Target, a bacterial DUF2185 domain-containing protein: MAISNWVFSDEPNVMVITTRNIINNINPILSVWHDEEDRMWQFLDGTDVNEEDAMIVSLEKIVDIDNSVEEVSNLPLGWVAWREQKGSAWREQKGSAWKKQRG

Starting binder, a nanobody (VHH): QLQLVESGGGLVQPGGSLRLSCEASGSPRFTQKKAWYRQAPGKQRELVAWIRWDSTYRYADSVKGRFTISRDNAKNTVYLQMNSLRPEDTAIYYCAATVWSDDTRNPHWGKGTPVTVSS

Predicted structure:
Amino acid sequence: MAISNWVFSDEPNVMVITTRNIINNINPILSVWHDEEDRMWQFLDGTDVNEEDAMIVSLEKIVDIDNSVEEVSNLPLGWVAWREQKGSAWREQKGSAWKKQRG
Amino acid sequence: QLQLVESGGGLVQPGGSLRLSCEASGSPRFTQKKAWYRQAPGKQRELVAWIRWDSTYRYADSVKGRFTISRDNAKNTVYLQMNSLRPEDTAIYYCAATVWSDDTRNPHWGKGTPVTVSS
């Protein structure tokens, strides 16, 4: 029987990238990346990531922490979603479009 | 600035082996992922393999079972062991690094190291 109400095409136990500050509820999730090259999801808080902060967790753990990420579950490969603060609407952009803006 | 220098390319007979190295230097020091790409004459650059900071990895189907990616963090170096080489593996092999800054999602590229598989 399929898992009910799961909205990502990836399975709940798929491993994804995040940070300790997000897992520990110190910082909110402010950007979501769906990388084309390795199909990885990243859930980040908008700050620089260093080695001691980077974590691998299950996708379902992320949803348990902040289920608003479900709103971007259809984010295409190669795209980023971001917001100014928790509770704000997600904005989505293709990563290649951002590269063009750097010019 | 992050710099990547590839080495280990050369001429080898079919069925032979080569070990490519990619040494990273400069800043930023922490990268999410390093990858090997290759580009044969007249073709688009294609992914060969990547390895993440947690040592997970993936291979293109065309090289599975023949190539092995690995890393040595003490030397800031990533390797590509290429076994059972075929003429279709002939290409310039590039190292690429993906850093963790939101504004640097484009990979940093090395200069490339040529590999020729020919008798």

The target site combines nonpolar side chains (I17, W33, V49, A54, I56, W98) with polar Q42 and acidic E37, D38, D48 and E51. In the starting binder, K33, Y37, W50 and R52 face the target's E37–D38 loop, while F30, W53 and W100 lie against nonpolar surface. Numbering is sequential along each chain and follows no antibody scheme, and all substitutions are in the binder. Every structure here is predicted, and every binding outcome is computed from those models rather than measured.

Step 1. What do W100→T and P107→Y, both in CDR3, do to the starting baseline?

Result: The pair is predicted to weaken binding. W100 rests against target I17, V49 and A54, whereas P107 has no steady partner. The variant cannot be placed reliably, but threonine probably covers less of that nonpolar patch than an indole ring does.

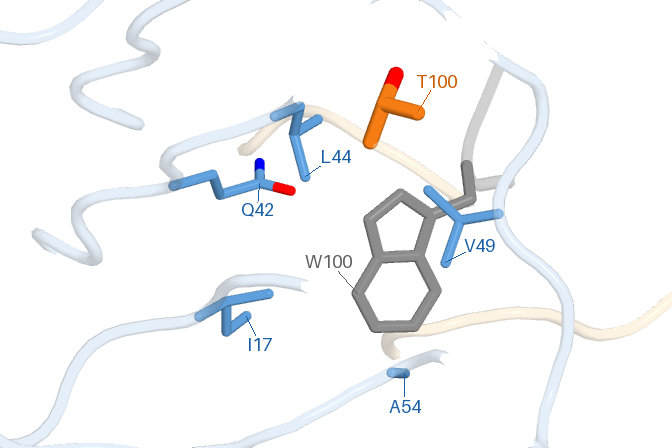
W100→T overlaid on the baseline pose, with the old side chain gray, the new one orange and target I17, V49 and A54 blue. Each close-up shows one of several predicted models, with close polar atoms joined by dashes; a bond that most other predictions lack is treated as absent in the text.

Step 2. How do R52→K in CDR2 and D102→S in CDR3 fare?

Result: They are computed to be unfavorable. In the baseline, R52 forms a salt bridge with target D38, and D102 lies against target W33. Lysine keeps the charge but has a shorter reach, which may matter, though the new pose is too uncertain to implicate either substitution.

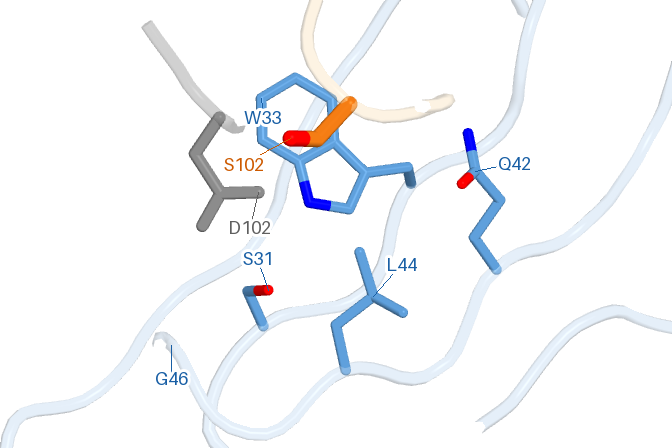
D102→S overlaid on the baseline pose, near target W33, Q42 and L44.

Step 3. What follows from F30→L in CDR1 with D103→E in CDR3?

Result: Predicted binding is essentially unchanged, and the baseline stays. F30 contacts target V49, N50 and E51, and D103 meets target W98. Both replacements preserve chemical character, a possible reason for the tie, but their contacts are unresolved.

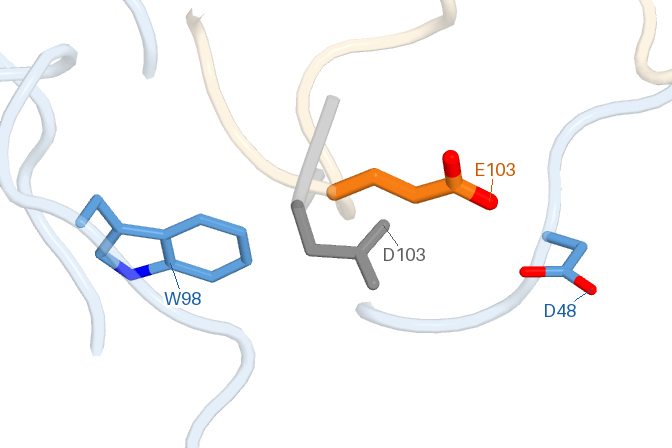
D103→E with target D48 and W98.

Step 4. What about F30→N with D102→T?

Result: This pair is predicted to strengthen binding and is carried into a new baseline. N30 only grazes target V49, giving up the phenylalanine's broader packing. T102 loses the aspartate's contact with target W33 and finds no steady replacement. These contacts do not explain the gain, although shedding a negative charge near an acidic site could help.

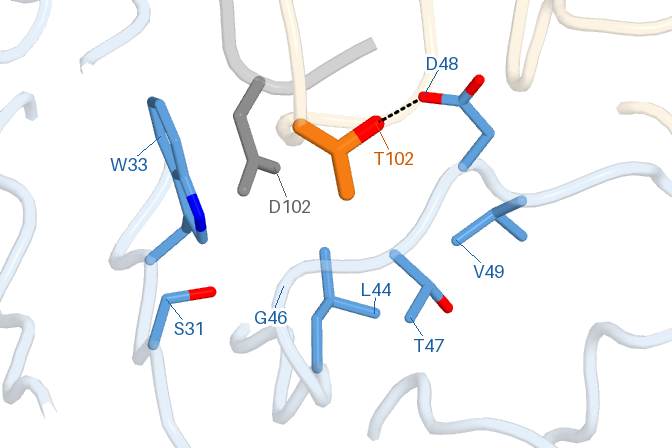
D102→T with target W33, T47 and D48.

Step 5. How does this baseline respond to K33→N in CDR1 and D103→E?

Result: Binding is predicted to weaken sharply. K33 makes salt bridges with target E37 and D38, while D103 now lacks a steady partner. No dependable pose emerges. Losing the positive charge is the likelier cause, since D103→E was part of a neutral pair in step 3, albeit on another baseline.

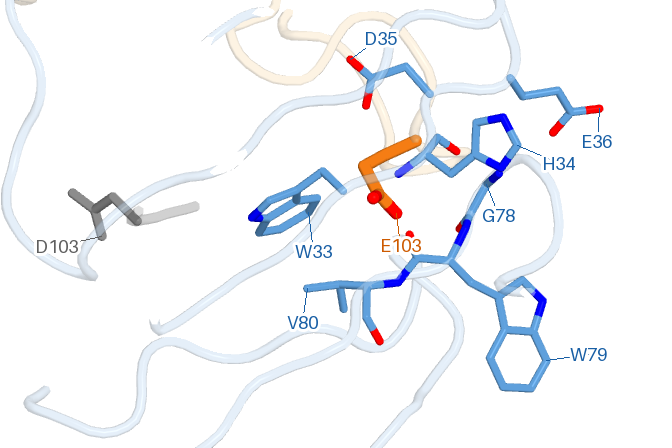
D103→E overlaid on the baseline pose, near target W33, D35 and E36.

Step 6. What happens with W50→S and R52→G in CDR2?

Result: The change is computed to be strongly unfavorable. Both original residues engage target D38, W50 by packing and R52 by charge. The variant's position is uncertain, but serine and glycine presumably offer too little bulk, and no positive charge, to hold this acidic loop.

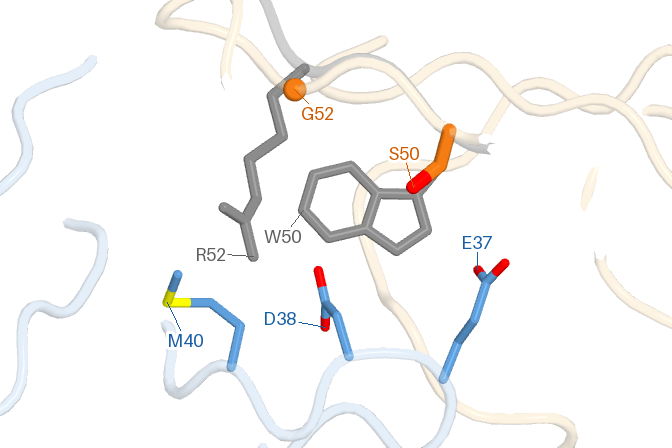
W50→S and R52→G overlaid on the baseline pose, near target E37, D38 and M40.

Step 7. What is the effect of W53→H in CDR2 with W100→K?

Result: Together they are predicted to weaken binding greatly. W53 covers target I17, E51, A54 and I56, sharing I17 and A54 with the binder's W100. The new contacts are unknown, but a smaller polar ring and a charged chain seem poor matches for this largely nonpolar surface.

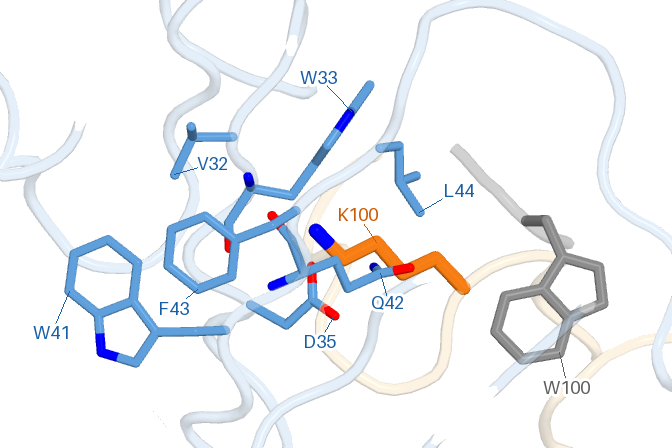
W100→K overlaid on the baseline pose, near target W33, D35 and Q42.

Step 8. Where do R52→N and W100→T lead?

Result: They are computed to be highly unfavorable. Asparagine cannot form the salt bridge to target D38, and threonine is probably too small to span target I17, V49 and A54. The complex is not modelled with confidence, and the two losses cannot be separated.

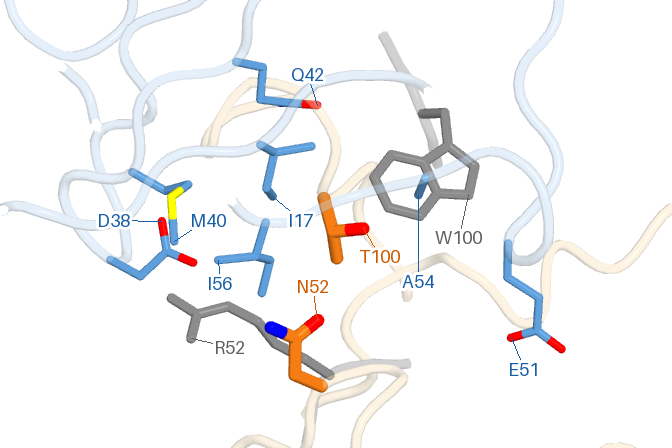
W100→T and R52→N overlaid on the baseline pose, near target I17, D38 and A54.

Step 9. What comes of S101→N and T102→I, neighbors in CDR3?

Result: The pair is computed to be about neutral and is not kept. N101 packs against target W33 as serine does, and I102 brushes target W98 where threonine has no steady contact. So similar an interface fits the similar outcome.

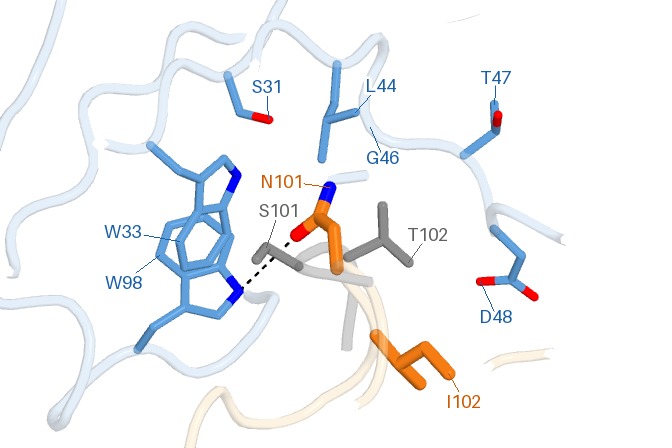
S101→N and T102→I with target W33, D48 and W98.

Step 10. How do R29→Y in CDR1 and R105→W in CDR3 compare with the baseline?

Result: They are predicted to weaken binding. R29 shares a backbone-to-backbone hydrogen bond with target E51, and R105 leans on target S96. Tyrosine could in principle keep a backbone bond, but no reliable pose shows whether it does. Removing two positive charges near an acidic target may contribute.

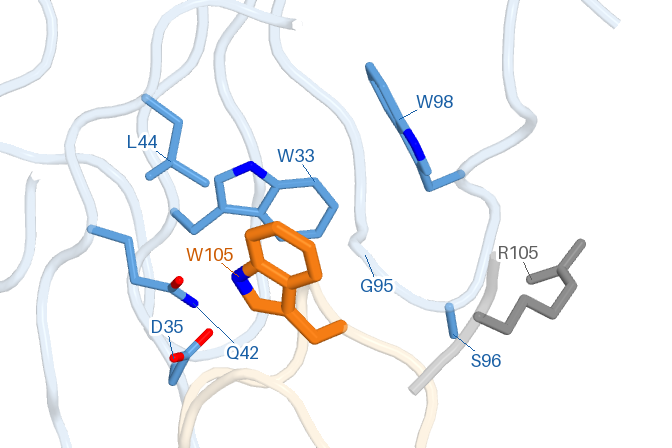
R105→W overlaid on the baseline pose, near target W33, S96 and W98.

Step 11. What if W50→E accompanies S101→V?

Result: The combination is computed to be very unfavorable. W50 packs against target D38, and S101 against target W33. Although the new arrangement is unclear, glutamate would plausibly be repelled by the acidic loop, and branched valine may fit poorly in serine's place.

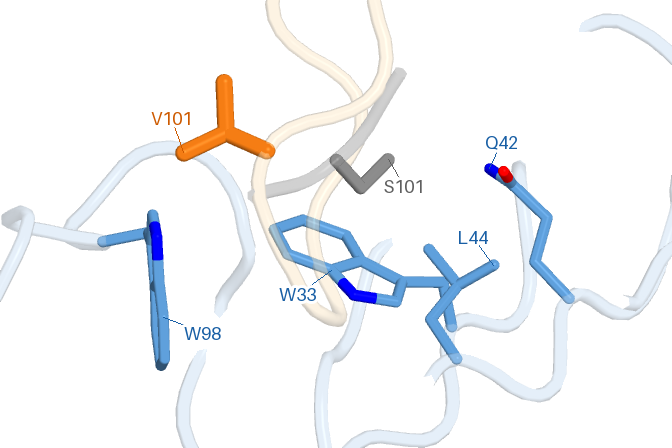
S101→V overlaid on the baseline pose, near target W33, L44 and W98.

Step 12. What do S101→R and D103→I bring?

Result: Binding is predicted to weaken substantially, and the variant has no trustworthy pose. Arginine may crowd target W33, where the small serine sits. D103 has no steady contact to lose, but isoleucine could alter the shape of CDR3.

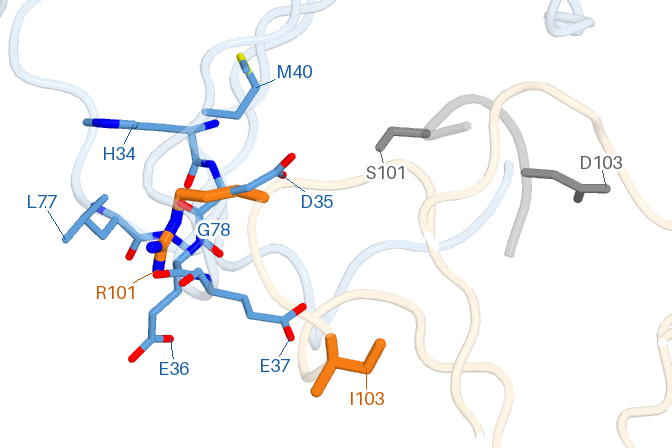
S101→R and D103→I overlaid on the baseline pose, near target D35, E37 and M40.

Step 13. How does W100→I perform alongside R105→P?

Result: These substitutions are computed to be markedly unfavorable. They replace the ring over target I17, V49 and A54 and the side chain against target S96, leaving the new contacts in doubt. Isoleucine is nonpolar but lacks a broad flat face, and proline may distort the loop's backbone.

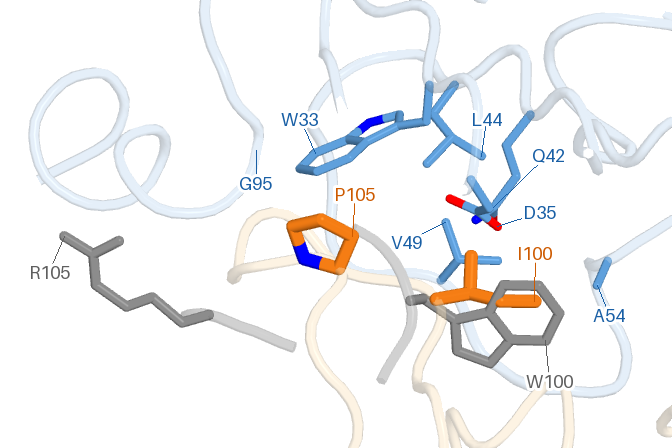
W100→I and R105→P with target W33, V49 and A54.

Step 14. And K33→Q with W100→F?

Result: The pair is predicted to weaken binding severely. Glutamine lacks the charge that pairs with target E37 and D38, and phenylalanine offers the nonpolar patch a smaller ring. With both changed and the pose unsettled, the step cannot show whether phenylalanine alone would serve.

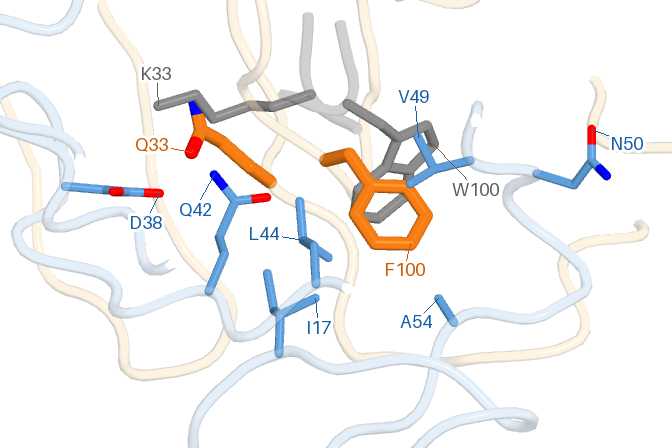
W100→F and K33→Q with target I17, D38 and V49.

Step 15. What do W100→L and S101→H do?

Result: They are computed to be unfavorable. Leucine may only partly replace tryptophan over target I17, V49 and A54, while histidine adds bulk by target W33. Both ideas rest on the baseline, since the variant's placement is doubtful.

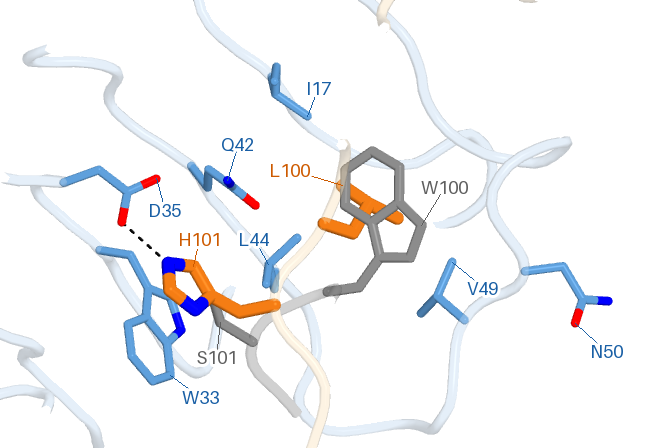
W100→L and S101→H with target I17, W33 and V49.

Step 16. How does R29→N combine with S101→R?

Result: The two are predicted to weaken binding. The model leaves open what becomes of the backbone bond to target E51 and the packing against target W33. Crowding by arginine would fit both this step and step 12, though neither isolates it.

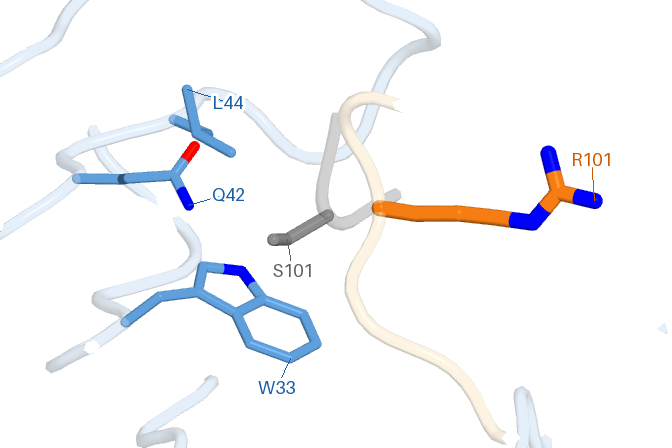
S101→R with target W33, Q42 and L44.

Step 17. What follows from T56→Y in CDR2 and D103→Q?

Result: The pair is predicted to strengthen binding greatly and joins the baseline. Binder position 56 has no steady contact before or after, while Q103 gains only glancing contact with target W98, K99 and K100. Elsewhere, binder T31 gains a backbone hydrogen bond to target E51, and binder W100 adds a hydrogen bond to target Q42 and packing against E51. Binder R52 loses its salt bridge to target D38. Removing another negative charge may let the interface settle differently, but neither substitution can be credited alone.

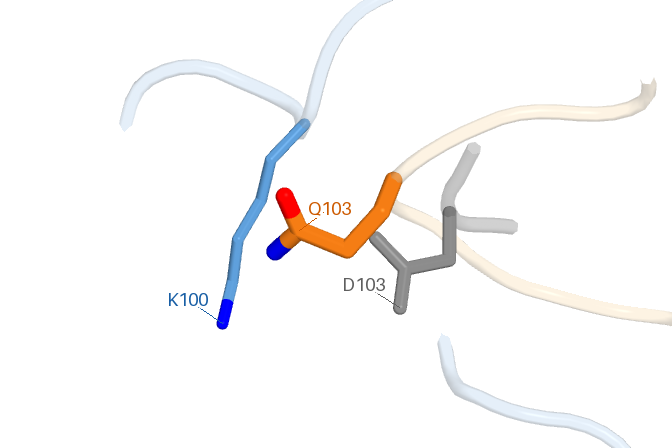
D103→Q with target K100.

The best design overall carries F30→N, T56→Y, D102→T and D103→Q: QLQLVESGGGLVQPGGSLRLSCEASGSPRNTQKKAWYRQAPGKQRELVAWIRWDSYYRYADSVKGRFTISRDNAKNTVYLQMNSLRPEDTAIYYCAATVWSTQTRNPHWGKGTPVTVSS

It is predicted to bind far more strongly than the starting nanobody, with moderate confidence in the modelled interface.

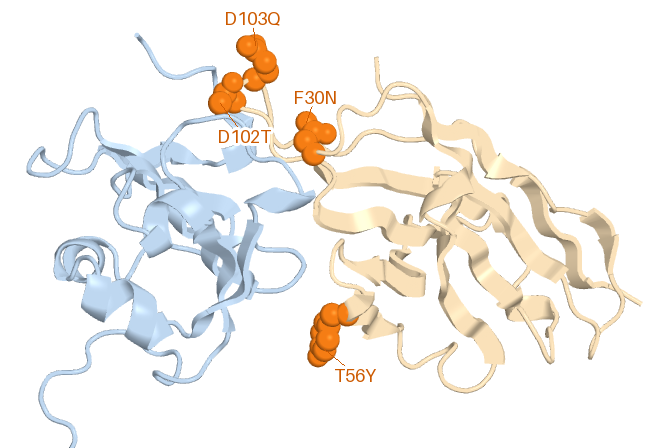
The whole final complex, with the target pale blue, the binder pale orange and the side chains that differ from the start as orange spheres.

For the target's nonpolar patch at I17, V49, A54 and I56, the predictions favor keeping the broad rings of binder W53 and W100. Target Q42 takes hydrogen bonds from binder Q32 and W100. At the acidic E37–D38 loop, they favor a positive K33, supported by a hydrogen bond from Y37 and packing from W50. The R52 salt bridge appears dispensable, although every pair replacing that arginine is computed to be unfavorable.

Around this core, binder R29 and T31 hold target E51 through backbone hydrogen bonds, and binder R105 ends up against target W33. The predictions favor neutral polar residues over the aspartates at binder positions 102 and 103. In the final model, T102 packs against target T47 and D48 and makes hydrogen bonds, mostly involving backbone, with target D48, W98 and K100.

Because the substitutions come in pairs, advice on any single position is an inference. With that limit, the predictions argue against replacing the binder's interface tryptophans, neutralizing K33, putting an acid at position 50, or placing a bulky side chain such as arginine at 101.